The bacterial S23 ribosomal protein posed a problem of mixed chemistry. Its site spread across helices and loops, with aliphatic and aromatic side chains lying among charged ones of both signs. A binder had to cover the oily patches without leaving nearby charges cut off from both water and a partner.

The target sequence was: MPRNVAVNLHRRHMENNFIQQRGHYRELIVYQKAECIYDITFYFAHKYLDKADRTIDQMIQAARSGKQNIAEGSAASSTSRETELKLTNVAKASLQELLIDYEDYLRVRNLELWNVNSSKAEQTRMACRKHNDSAYFRKAIAVRSDETIANIAITLIHQTDSLLRKLIDHLKAEFLTHGGIKEEMYAARKEWRRQNQ

The starting design, a helical minibinder of 89 residues, was: MTESERRVEAFERENKAILKEAIGEEDRYSGDPDGFRAYLDRLAARARRIFDEFSDEPDATADDILAFFLGLDRLYALLDLMYRELAAR

This is the structural model for those sequences.
């Protein structure tokens, strides 16, 4: 069942102007996951950390940096591949910083980081793969323990990091080869002429 | 190779077919960059519908959705190059 009917309708409207729609960050799955991570972290940090704990601001800023640098990197895609790559790398690094904060939270409180082979970890990975809307996660975490919320966040961060690595690899390949767009166009025209002699 | 790899490859083949259609028609739009843009928008919409339908599938993974998105972005870059070449004539 599709969960994002409004997003689908928005995408259909954007079909009429493909040139202006390149690099729109809200269509990027990594941005959607980073938004989930931010909303979870905002809830988690305010609810479970002591009010005087400087970690509240540090965790929220790391999550914000992850989300905002993905958006800014995507917005830069039409003007500067170097800037896009740089900002995407900053986003990845910020989320790794946040990962450590969640792992530290679990460790110092003797809470469980769920074993990768456990039923809980497997179910969490499945839910995180299927859902990219923050509304789902905001509902899901409202009735869960700090241990569970931290494990959900850790799972999302790992999945987002994997996607960011793939995106970064793609951007590097485009930058180093100048995209190969002209070469691909030349090959495509050559093949078309061969077939239509 | 996995079913998801087959789906990504099938999308790449469809995008190449769309590019081939655009190449076959580009000369018809000489002197008509606005008409060419409208034509290319319609072609791009075909690939976009495939992406949208895939991203809404309950079994679509984030890895596959990203791969589809990057393929769609590549097609857009190729069609944009065609448009700019024709508009500069």
């Amino acid at each position: 069942m599709p969960r994002n009917v409004a997003v689908n309708l928005h995408r259909r409207h954007m079909e009429n102007n493909f040139i202006q729609q390149r690099g729109h960050y809200r269509e990027l799955i990594v941005y959607q996951k980073a938004e989930c991570i931010y909303d979870i972290t905002f809830y988690f940090a305010h609810k479970y950390l002591d009010k005087a704990d400087r970690t509240i601001d540090q965790m929220i800023q790391a999550a914000r940096s992850g989300k905002q640098n993905i958006a800014e990197g995507s917005a830069a895609s039409s003007t500067s591949r170097e800037t896009e790559l740089k900002l995407t790398n900053v986003a990845k690094a910020s989320l790794q910083e946040l990962l450590i904060d969640y792992e530290d939270y679990l460790r110092v409180r003797n809470l469980e980081l769920w074993n990768v082979n456990s039923s809980k970890a497997e179910q969490t990975r499945m839910a995180c793969r299927k859902h990219n809307d923050s509304a789902y996660f905001r509902k899901a975490i409202a009735v869960r323990s700090d241990e569970t919320i931290a494990n959900i966040a850790i799972t999302l961060i790992h999945q987002t990091d994997s996607l960011l690595r793939k995106l970064i690899d793609h951007l590097k390949a485009e930058f180093l080869t100048h995209g190969g767009i002209k070469e691909e166009m030349y090959a495509a025209r050559k093949e078309w002429r061969r077939q239509n002699q | 190779m996995t079913e998801s790899e087959r789906r990504v490859e099938a999308f790449e083949r469809e995008n190449k077919a769309i590019l081939k259609e655009a190449i076959g028609e580009e000369d018809r739009y000489s002197g008509d960059p606005d008409g060419f843009r409208a034509y290319l928008d319609r072609l791009a919409a075909r690939a976009r519908r495939i992406f949208d339908e895939f991203s809404d599938e309950p079994d679509a993974t984030a890895d596959d959705i990203l791969a589809f998105f990057l393929g769609l972005d590549r097609l857009y870059a190729l069609l944009d190059l065609m448009y700019r070449e024709l508009a500069a004539r």

All structures and outcomes here were computed, and none was confirmed by experiment. Each candidate made two substitutions in the best binder so far, called the reference. At the outset, the binder's first helix lay against target Met185, Ala188 and Trp192, its second passed target Phe18, and its third ran from target Leu163 to Ile181 and Met185.

The first candidate combined Ser55→Tyr and Leu70→Asn. Binder Ser55, in the second helix, had no lasting contact, while Leu70, in the third, rested on target His170. The variant looked like a far worse binder than the reference in the prediction. Tyr55 reached target Val7, Arg11 and Ile29, and Asn70 hydrogen-bonded to His170, but the salt bridge from binder Arg48 to target Glu27 disappeared. The added contacts perhaps could not repay the loss of that bridge and of leucine's nonpolar surface.

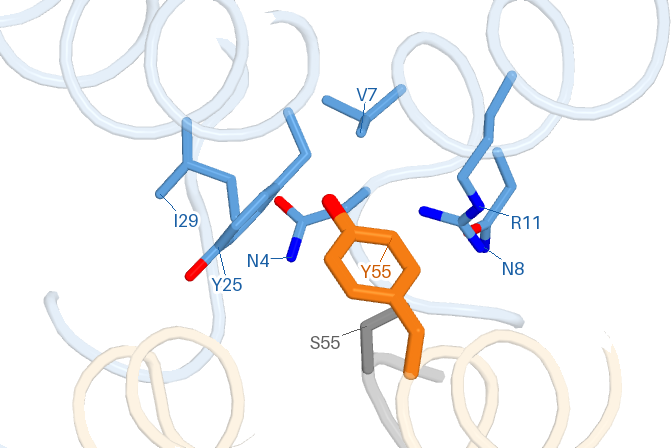
Ser55→Tyr, with the old side chain gray, the new one orange, and target residues including Val7, Arg11 and Ile29 blue. Throughout, dashed lines are the polar contacts of just the one model drawn; the description keeps to bonds found in a majority of the models.

Ile65→Ser and Phe69→Leu both fell in the third helix, where Ile65 grazed target Ile29 and Phe69 lay against target Glu27 and Leu28. In terms of predicted binding, the pair made the binder inferior to the reference. Ser65 only brushed target Val7, and Leu69 kept Leu28 alone. The binder shifted, and its Asp73 and Tyr76 lost hold of target Arg22. Shrinking two side chains a helical turn apart may have removed support that positioned the helix.

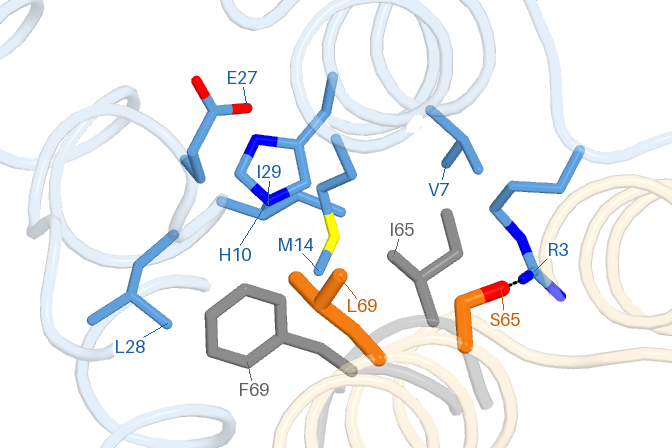
Phe69→Leu and Ile65→Ser near target Val7, Glu27, Leu28 and Ile29.

Next came Phe69→Tyr, at the same ring beside target Glu27 and Leu28, and Met82→Ala, which shortened a third-helix side chain resting on target Met185. Together they were predicted to make a tighter binder, and this candidate became the reference. Tyr69 kept both neighbours, whereas Ala82 hardly reached the target. Elsewhere, binder Ile23 met Met185, binder Leu70 met target Leu167, and binder Asp56 formed a salt bridge with target Arg11. The benefit may have come from better seating overall, and neither substitution could claim it alone.

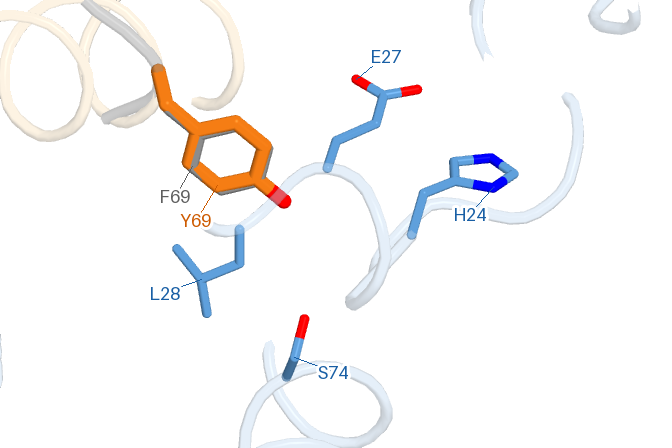
Phe69→Tyr beside target His24, Glu27, Leu28 and Ser74.

Lys20→Leu replaced a first-helix lysine lying on target Trp192, and Ile65→Arg replaced an isoleucine now settled against target Ile29. With these substitutions, the complex was expected to form less readily. Leu20 touched target Ala188, Glu191 and Trp192, but Arg65 found no stable partner and the binder moved. Trading a nonpolar contact for an unpaired charge was a plausible cause.

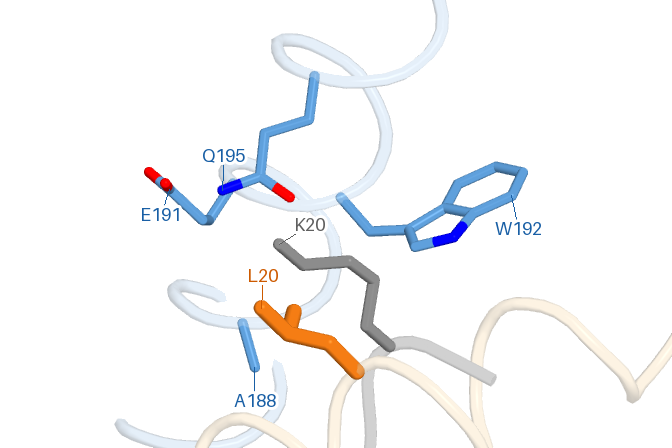
Lys20→Leu with target Ala188, Glu191, Trp192 and Gln195.

Gly24→Arg and Glu57→Arg changed two peripheral positions: Gly24 in the first helix skimmed target Trp192, and Glu57 in a loop skimmed target Arg3. This binder was computed to be a weaker hit than the reference. Arg24 lay on Trp192 and Arg57 held nothing, while binder Leu19 lost target Ala188 and binder Ala62 lost target Ile29. Reversing a charge near Arg3 may have been unfavorable, as may the new bulk at position 24.

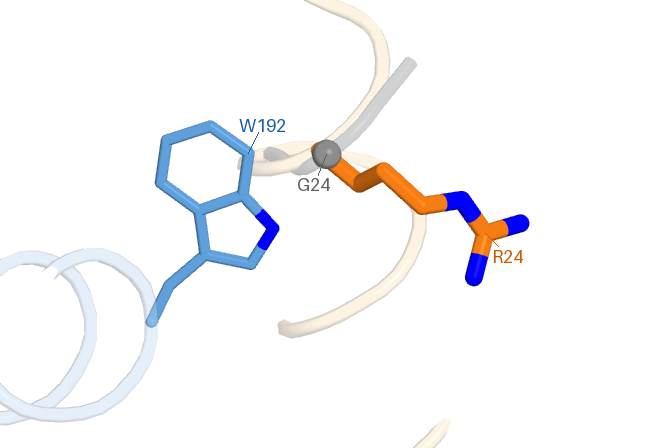
Gly24→Arg next to target Trp192.

Ala44→Asp and Ala62→Val enlarged two alanines. Ala44, in the second helix, touched target Phe18, and Ala62, early in the third, touched target Ile29 and Leu163. The modelled variant looked like a much worse binder than the reference. Asp44 made no persistent contact, Val62 kept only Leu163, and the binder slid, taking its Leu40 off Phe18. A carboxylate gains little from an aromatic face in return for shedding water, which made Asp44 a suspect, although branched valine might also have fitted poorly.

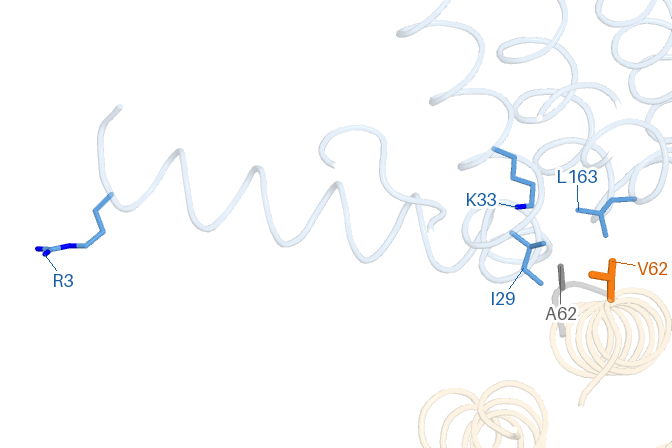
Ala62→Val among target Arg3, Ile29, Lys33 and Leu163.

Leu19→Glu altered a first-helix residue seated on target Met185 and Ala188, and Glu57→Asp shortened the loop residue that grazed target Arg3. For binding the target, the result was predicted to be inferior to the reference. Glu19 left its predecessor's nonpolar partners and lay against target Glu184, while Asp57 had no regular contact. The likely cost was a hydrophobic contact exchanged for repulsion between two acids.

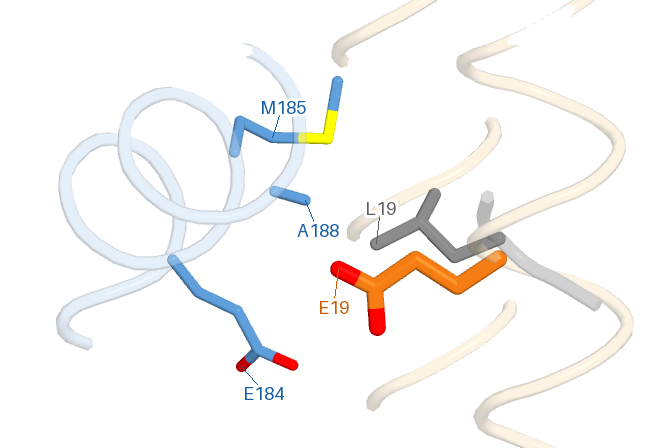
Leu19→Glu beside target Glu184, Met185 and Ala188.

Asp56→Thr and Leu66→Phe followed. Binder Asp56 had been paired with target Arg11, and Leu66, in the third helix, leaned on target Leu163. The substitutions were predicted to make a looser binder. Phe66 touched both Leu163 and target Leu167, but Thr56 fell out of contact, and binder Asp52 also lost its salt bridge to Arg11. Leaving that arginine without these acidic partners may have outweighed the wider reach of the ring.

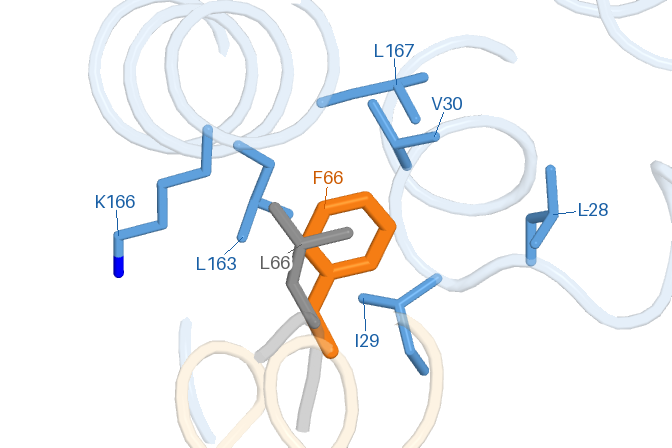
Leu66→Phe near target Leu28, Ile29, Leu163 and Leu167.

Ala62→Asp and Leu81→Tyr sat toward opposite ends of the third helix. Ala62 touched target Ile29 and Leu163, and Leu81 touched target Ile181, Lys182 and Met185. The complex was expected to form more readily, and both substitutions passed into the reference. Asp62 kept alanine's neighbours and added salt bridges to target Arg3 and Lys33, while Tyr81 kept the same partners as leucine. An acid probably suited position 62 because basic side chains bordered this nonpolar patch, though the larger surface of Tyr81 could also have contributed.

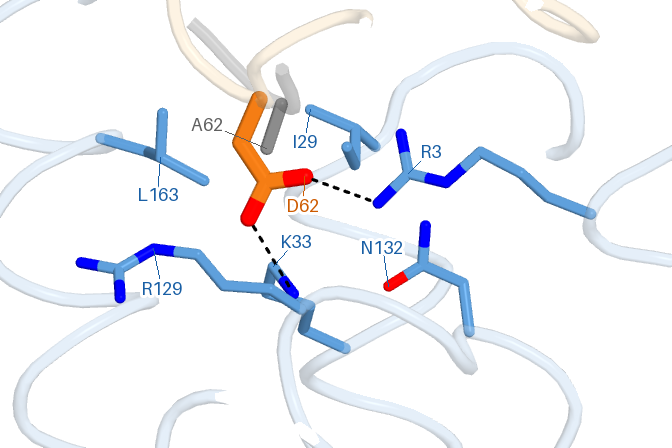
Ala62→Asp among target Arg3, Ile29, Lys33 and Leu163.

Arg74→Val and Glu85→Tyr removed two charges from the third helix. Arg74, though near target Arg81, bridged to target Glu174 and Glu184, hydrogen-bonded to the backbone of target Gly179 and Gly180, and lay along Ile181. Glu85 paired with target Arg189. The resulting binder was a far weaker predicted hit. Val74 made only glancing contacts, and Tyr85 touched Arg189 without a salt bridge. A short hydrocarbon cannot reproduce the hydrogen bonds of a guanidinium group, and the lost polar interactions at both positions probably explained the drop.

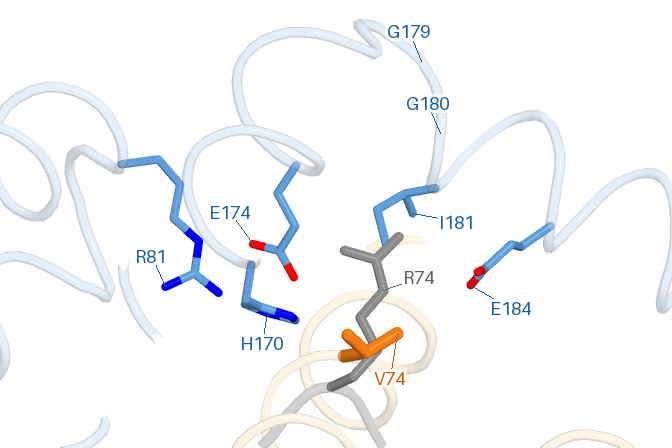
Arg74→Val with target Glu174, Gly179, Gly180, Ile181 and Glu184.

Glu26→Asp shortened a first-helix acid paired with target Arg189, and Tyr76→Leu removed a third-helix ring from target Phe18 and Arg22. As modelled, the variant looked neither better nor worse than the reference, which was retained. Asp26 preserved the salt bridge, while Leu76 merely brushed target Ile19. Binder Arg37 moved onto Phe18 as binder Ala44 left it, so rearrangement around this loop may have compensated for the missing ring.

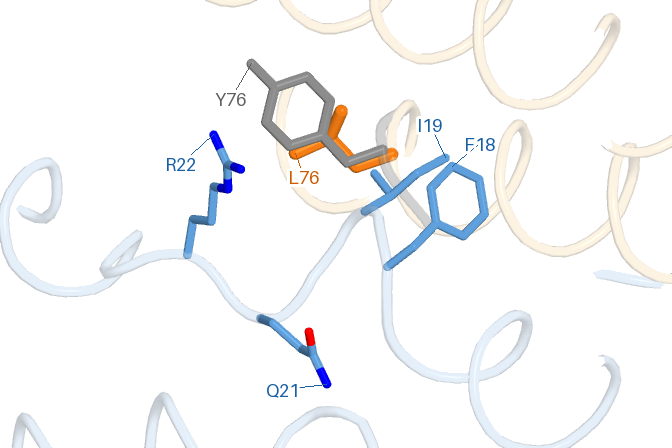
Tyr76→Leu beside target Phe18, Ile19, Gln21 and Arg22.

Another candidate carried Asp56→Phe and Leu66→Arg. In the current reference, Asp56 touched target Pro2 and hydrogen-bonded to target Asn8, while Leu66 lay on target Leu163 and Leu167. In predicted binding, the candidate was far inferior. It could not be placed reliably on the target, so there were no new contacts to interpret. On chemical grounds, a charge facing two leucines and the removal of an acid near the target's basic first residues were both plausible liabilities.

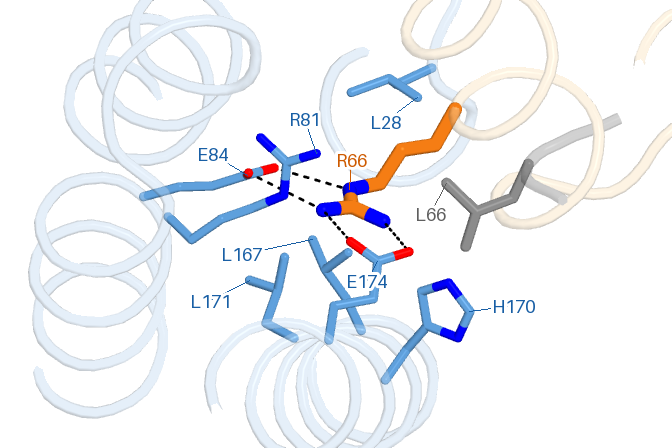
Leu66→Arg with target residues including Leu28, Leu167, His170 and Leu171.

Arg74→Lys and Tyr81→Trp each stayed within a chemical family. Arg74 held two target glutamates and the glycine backbone between them, and Tyr81 covered target Ile181, Lys182 and Met185. The pair was predicted to loosen binding relative to the reference. Trp81 kept the same partners, and Lys74 still bridged to target Glu174 and Glu184, but it lacked the backbone hydrogen bonds and the Ile181 contact. This suggested that arginine's shape and hydrogen-bond donors mattered beyond its charge, although a cost from the bulkier tryptophan remained possible.

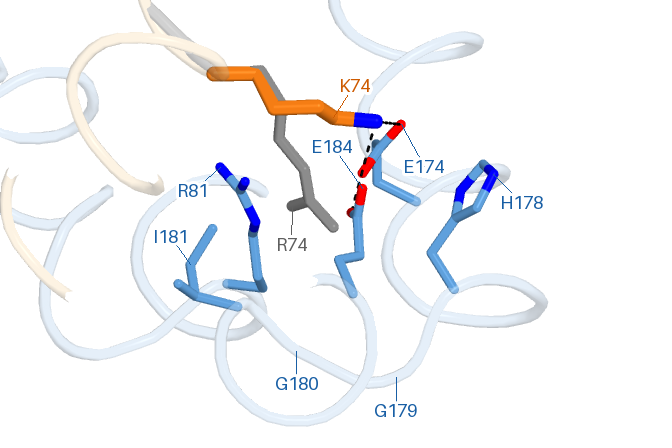
Arg74→Lys near target Glu174, Gly179, Gly180 and Glu184.

Leu40→Ile and Arg48→Lys changed the second helix. Leu40 touched target Phe18, and Arg48 bridged to target Glu15 and Glu27 while lying against the like charge of target Arg11. The complex was expected to form about as readily as before, and the reference stood. Ile40 switched to target Ile19, and Lys48 kept the Glu27 bridge. Losing one attraction while escaping one repulsion may have roughly balanced out.

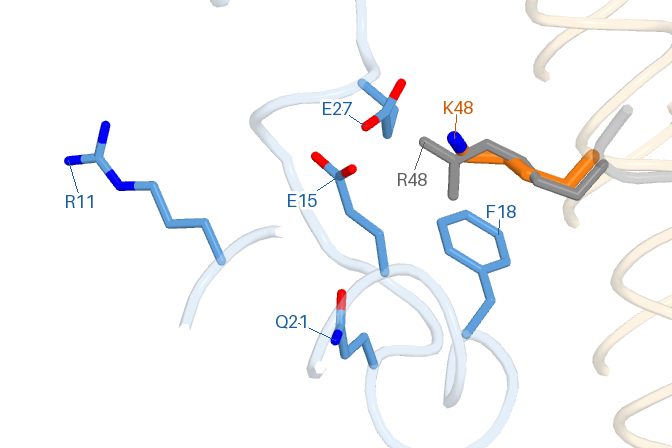
Arg48→Lys among target Arg11, Glu15, Gln21 and Glu27.

Ser55→Val changed a residue lightly touching target Arg3 and Arg11, and Tyr69→Glu replaced the ring against target Glu27 and Leu28. This binder was a comparable hit in the prediction and was not carried forward. Val55 stayed peripheral, while Glu69 contacted target Leu28 and Ile29 and hydrogen-bonded to the Ile29 backbone. Position 69 therefore seemed not to require a ring, perhaps because a backbone hydrogen bond could make up for it.

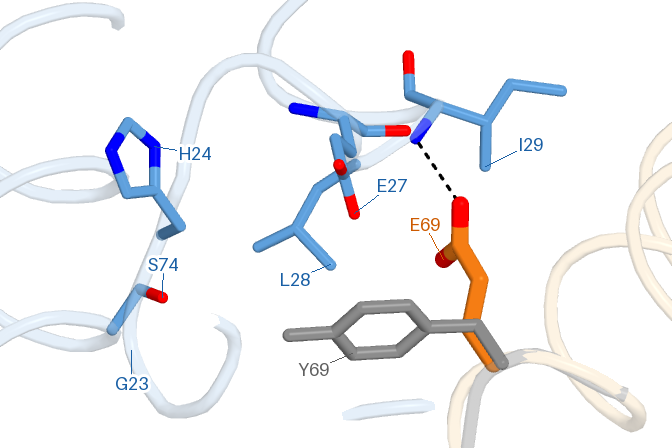
Tyr69→Glu beside target Glu27, Leu28 and Ile29.

Asp41→Ser and Asp56→Ile removed two acids from the second helix, the former lying against target Phe18 and the latter against target Pro2 and Asn8. The computed variant looked like a far worse binder than the reference. Ser41 scarcely reached Phe18, Ile56 had no settled contact, and binder Asp62 no longer lay snugly against target Lys33. Once again a decline accompanied the removal of Asp56, which pointed to a role for that acid without isolating it.

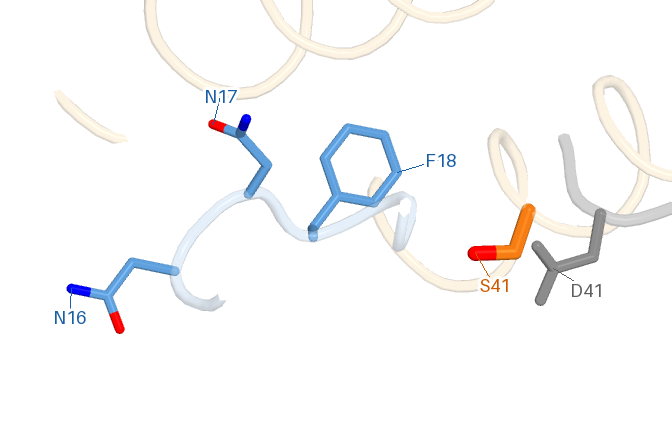
Asp41→Ser next to target Asn16, Asn17 and Phe18.

Glu12→Lys and Lys20→Leu both lay in the first helix. Glu12 had no regular target contact, while Lys20 rested on target Trp192 and hydrogen-bonded to target Gln195. In terms of predicted binding, the pair made the binder superior, and it became the reference. Lys12 stayed out of contact, Leu20 covered target Ala188 and Trp192, and binder Asp52 and Asp56 both bridged to target Arg11. Leucine plausibly suited this nonpolar patch, hinting that Ile65→Arg had caused the earlier decline. However, the background had changed, Lys12 might have acted indirectly, and the local contacts did not explain the distant bridges.

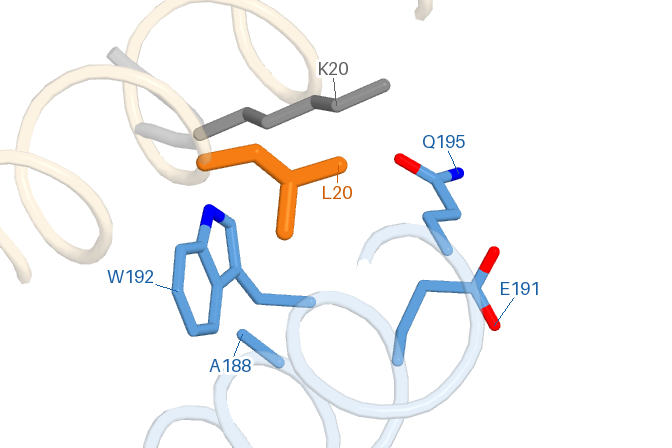
Lys20→Leu beside target Ala188, Glu191, Trp192 and Gln195.

That candidate was the best overall, carrying Glu12→Lys, Lys20→Leu, Ala62→Asp, Phe69→Tyr, Leu81→Tyr and Met82→Ala. It was predicted to bind far better than the starting design, and its interface was modelled with confidence.

Its sequence was: MTESERRVEAFKRENKAILLEAIGEEDRYSGDPDGFRAYLDRLAARARRIFDEFSDEPDATDDDILAFYLGLDRLYALLDYAYRELAAR

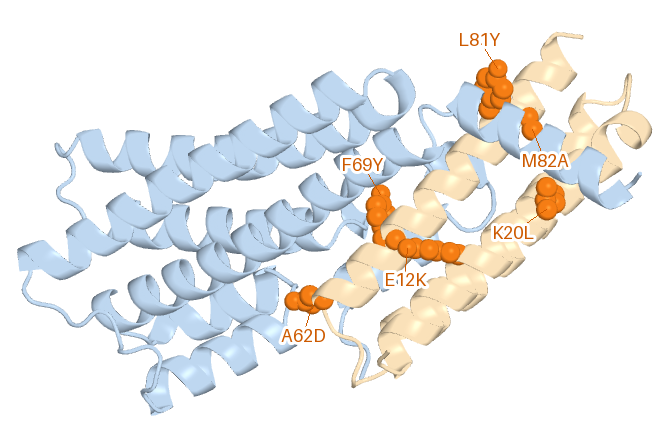
The final complex, with the target pale blue, the binder pale orange, and side chains that differ from the start as orange spheres.

Because substitutions came in pairs, the preferences of single positions remained inferences. The predictions favored nonpolar side chains at binder positions 19, 20 and 23 against target Met185, Ala188 and Trp192, and at positions 65, 66 and 70 against target Ile29, Leu167 and His170. They favored tyrosine at binder position 81 over target Ile181 and Met185, with alanine sufficient at 82. Tyrosine also served at position 69, where glutamate appeared comparable. Around these patches they favored matched charges: binder Asp62 between target Arg3 and Lys33, binder Asp56 near target Arg11, acids facing target Arg189, and binder Arg74 engaging target Glu174, Glu184 and the intervening backbone.

Conservative substitutions at binder positions 26, 40 and 48 were tolerated, as was leucine at 76. The predictions disfavored candidates that replaced Asp56 or Arg74, or that put charges at binder positions 19, 44, 65 or 66, which faced nonpolar target surface. At the interface, they favored a new charge where complementary partners lay within reach and the existing nonpolar contacts survived.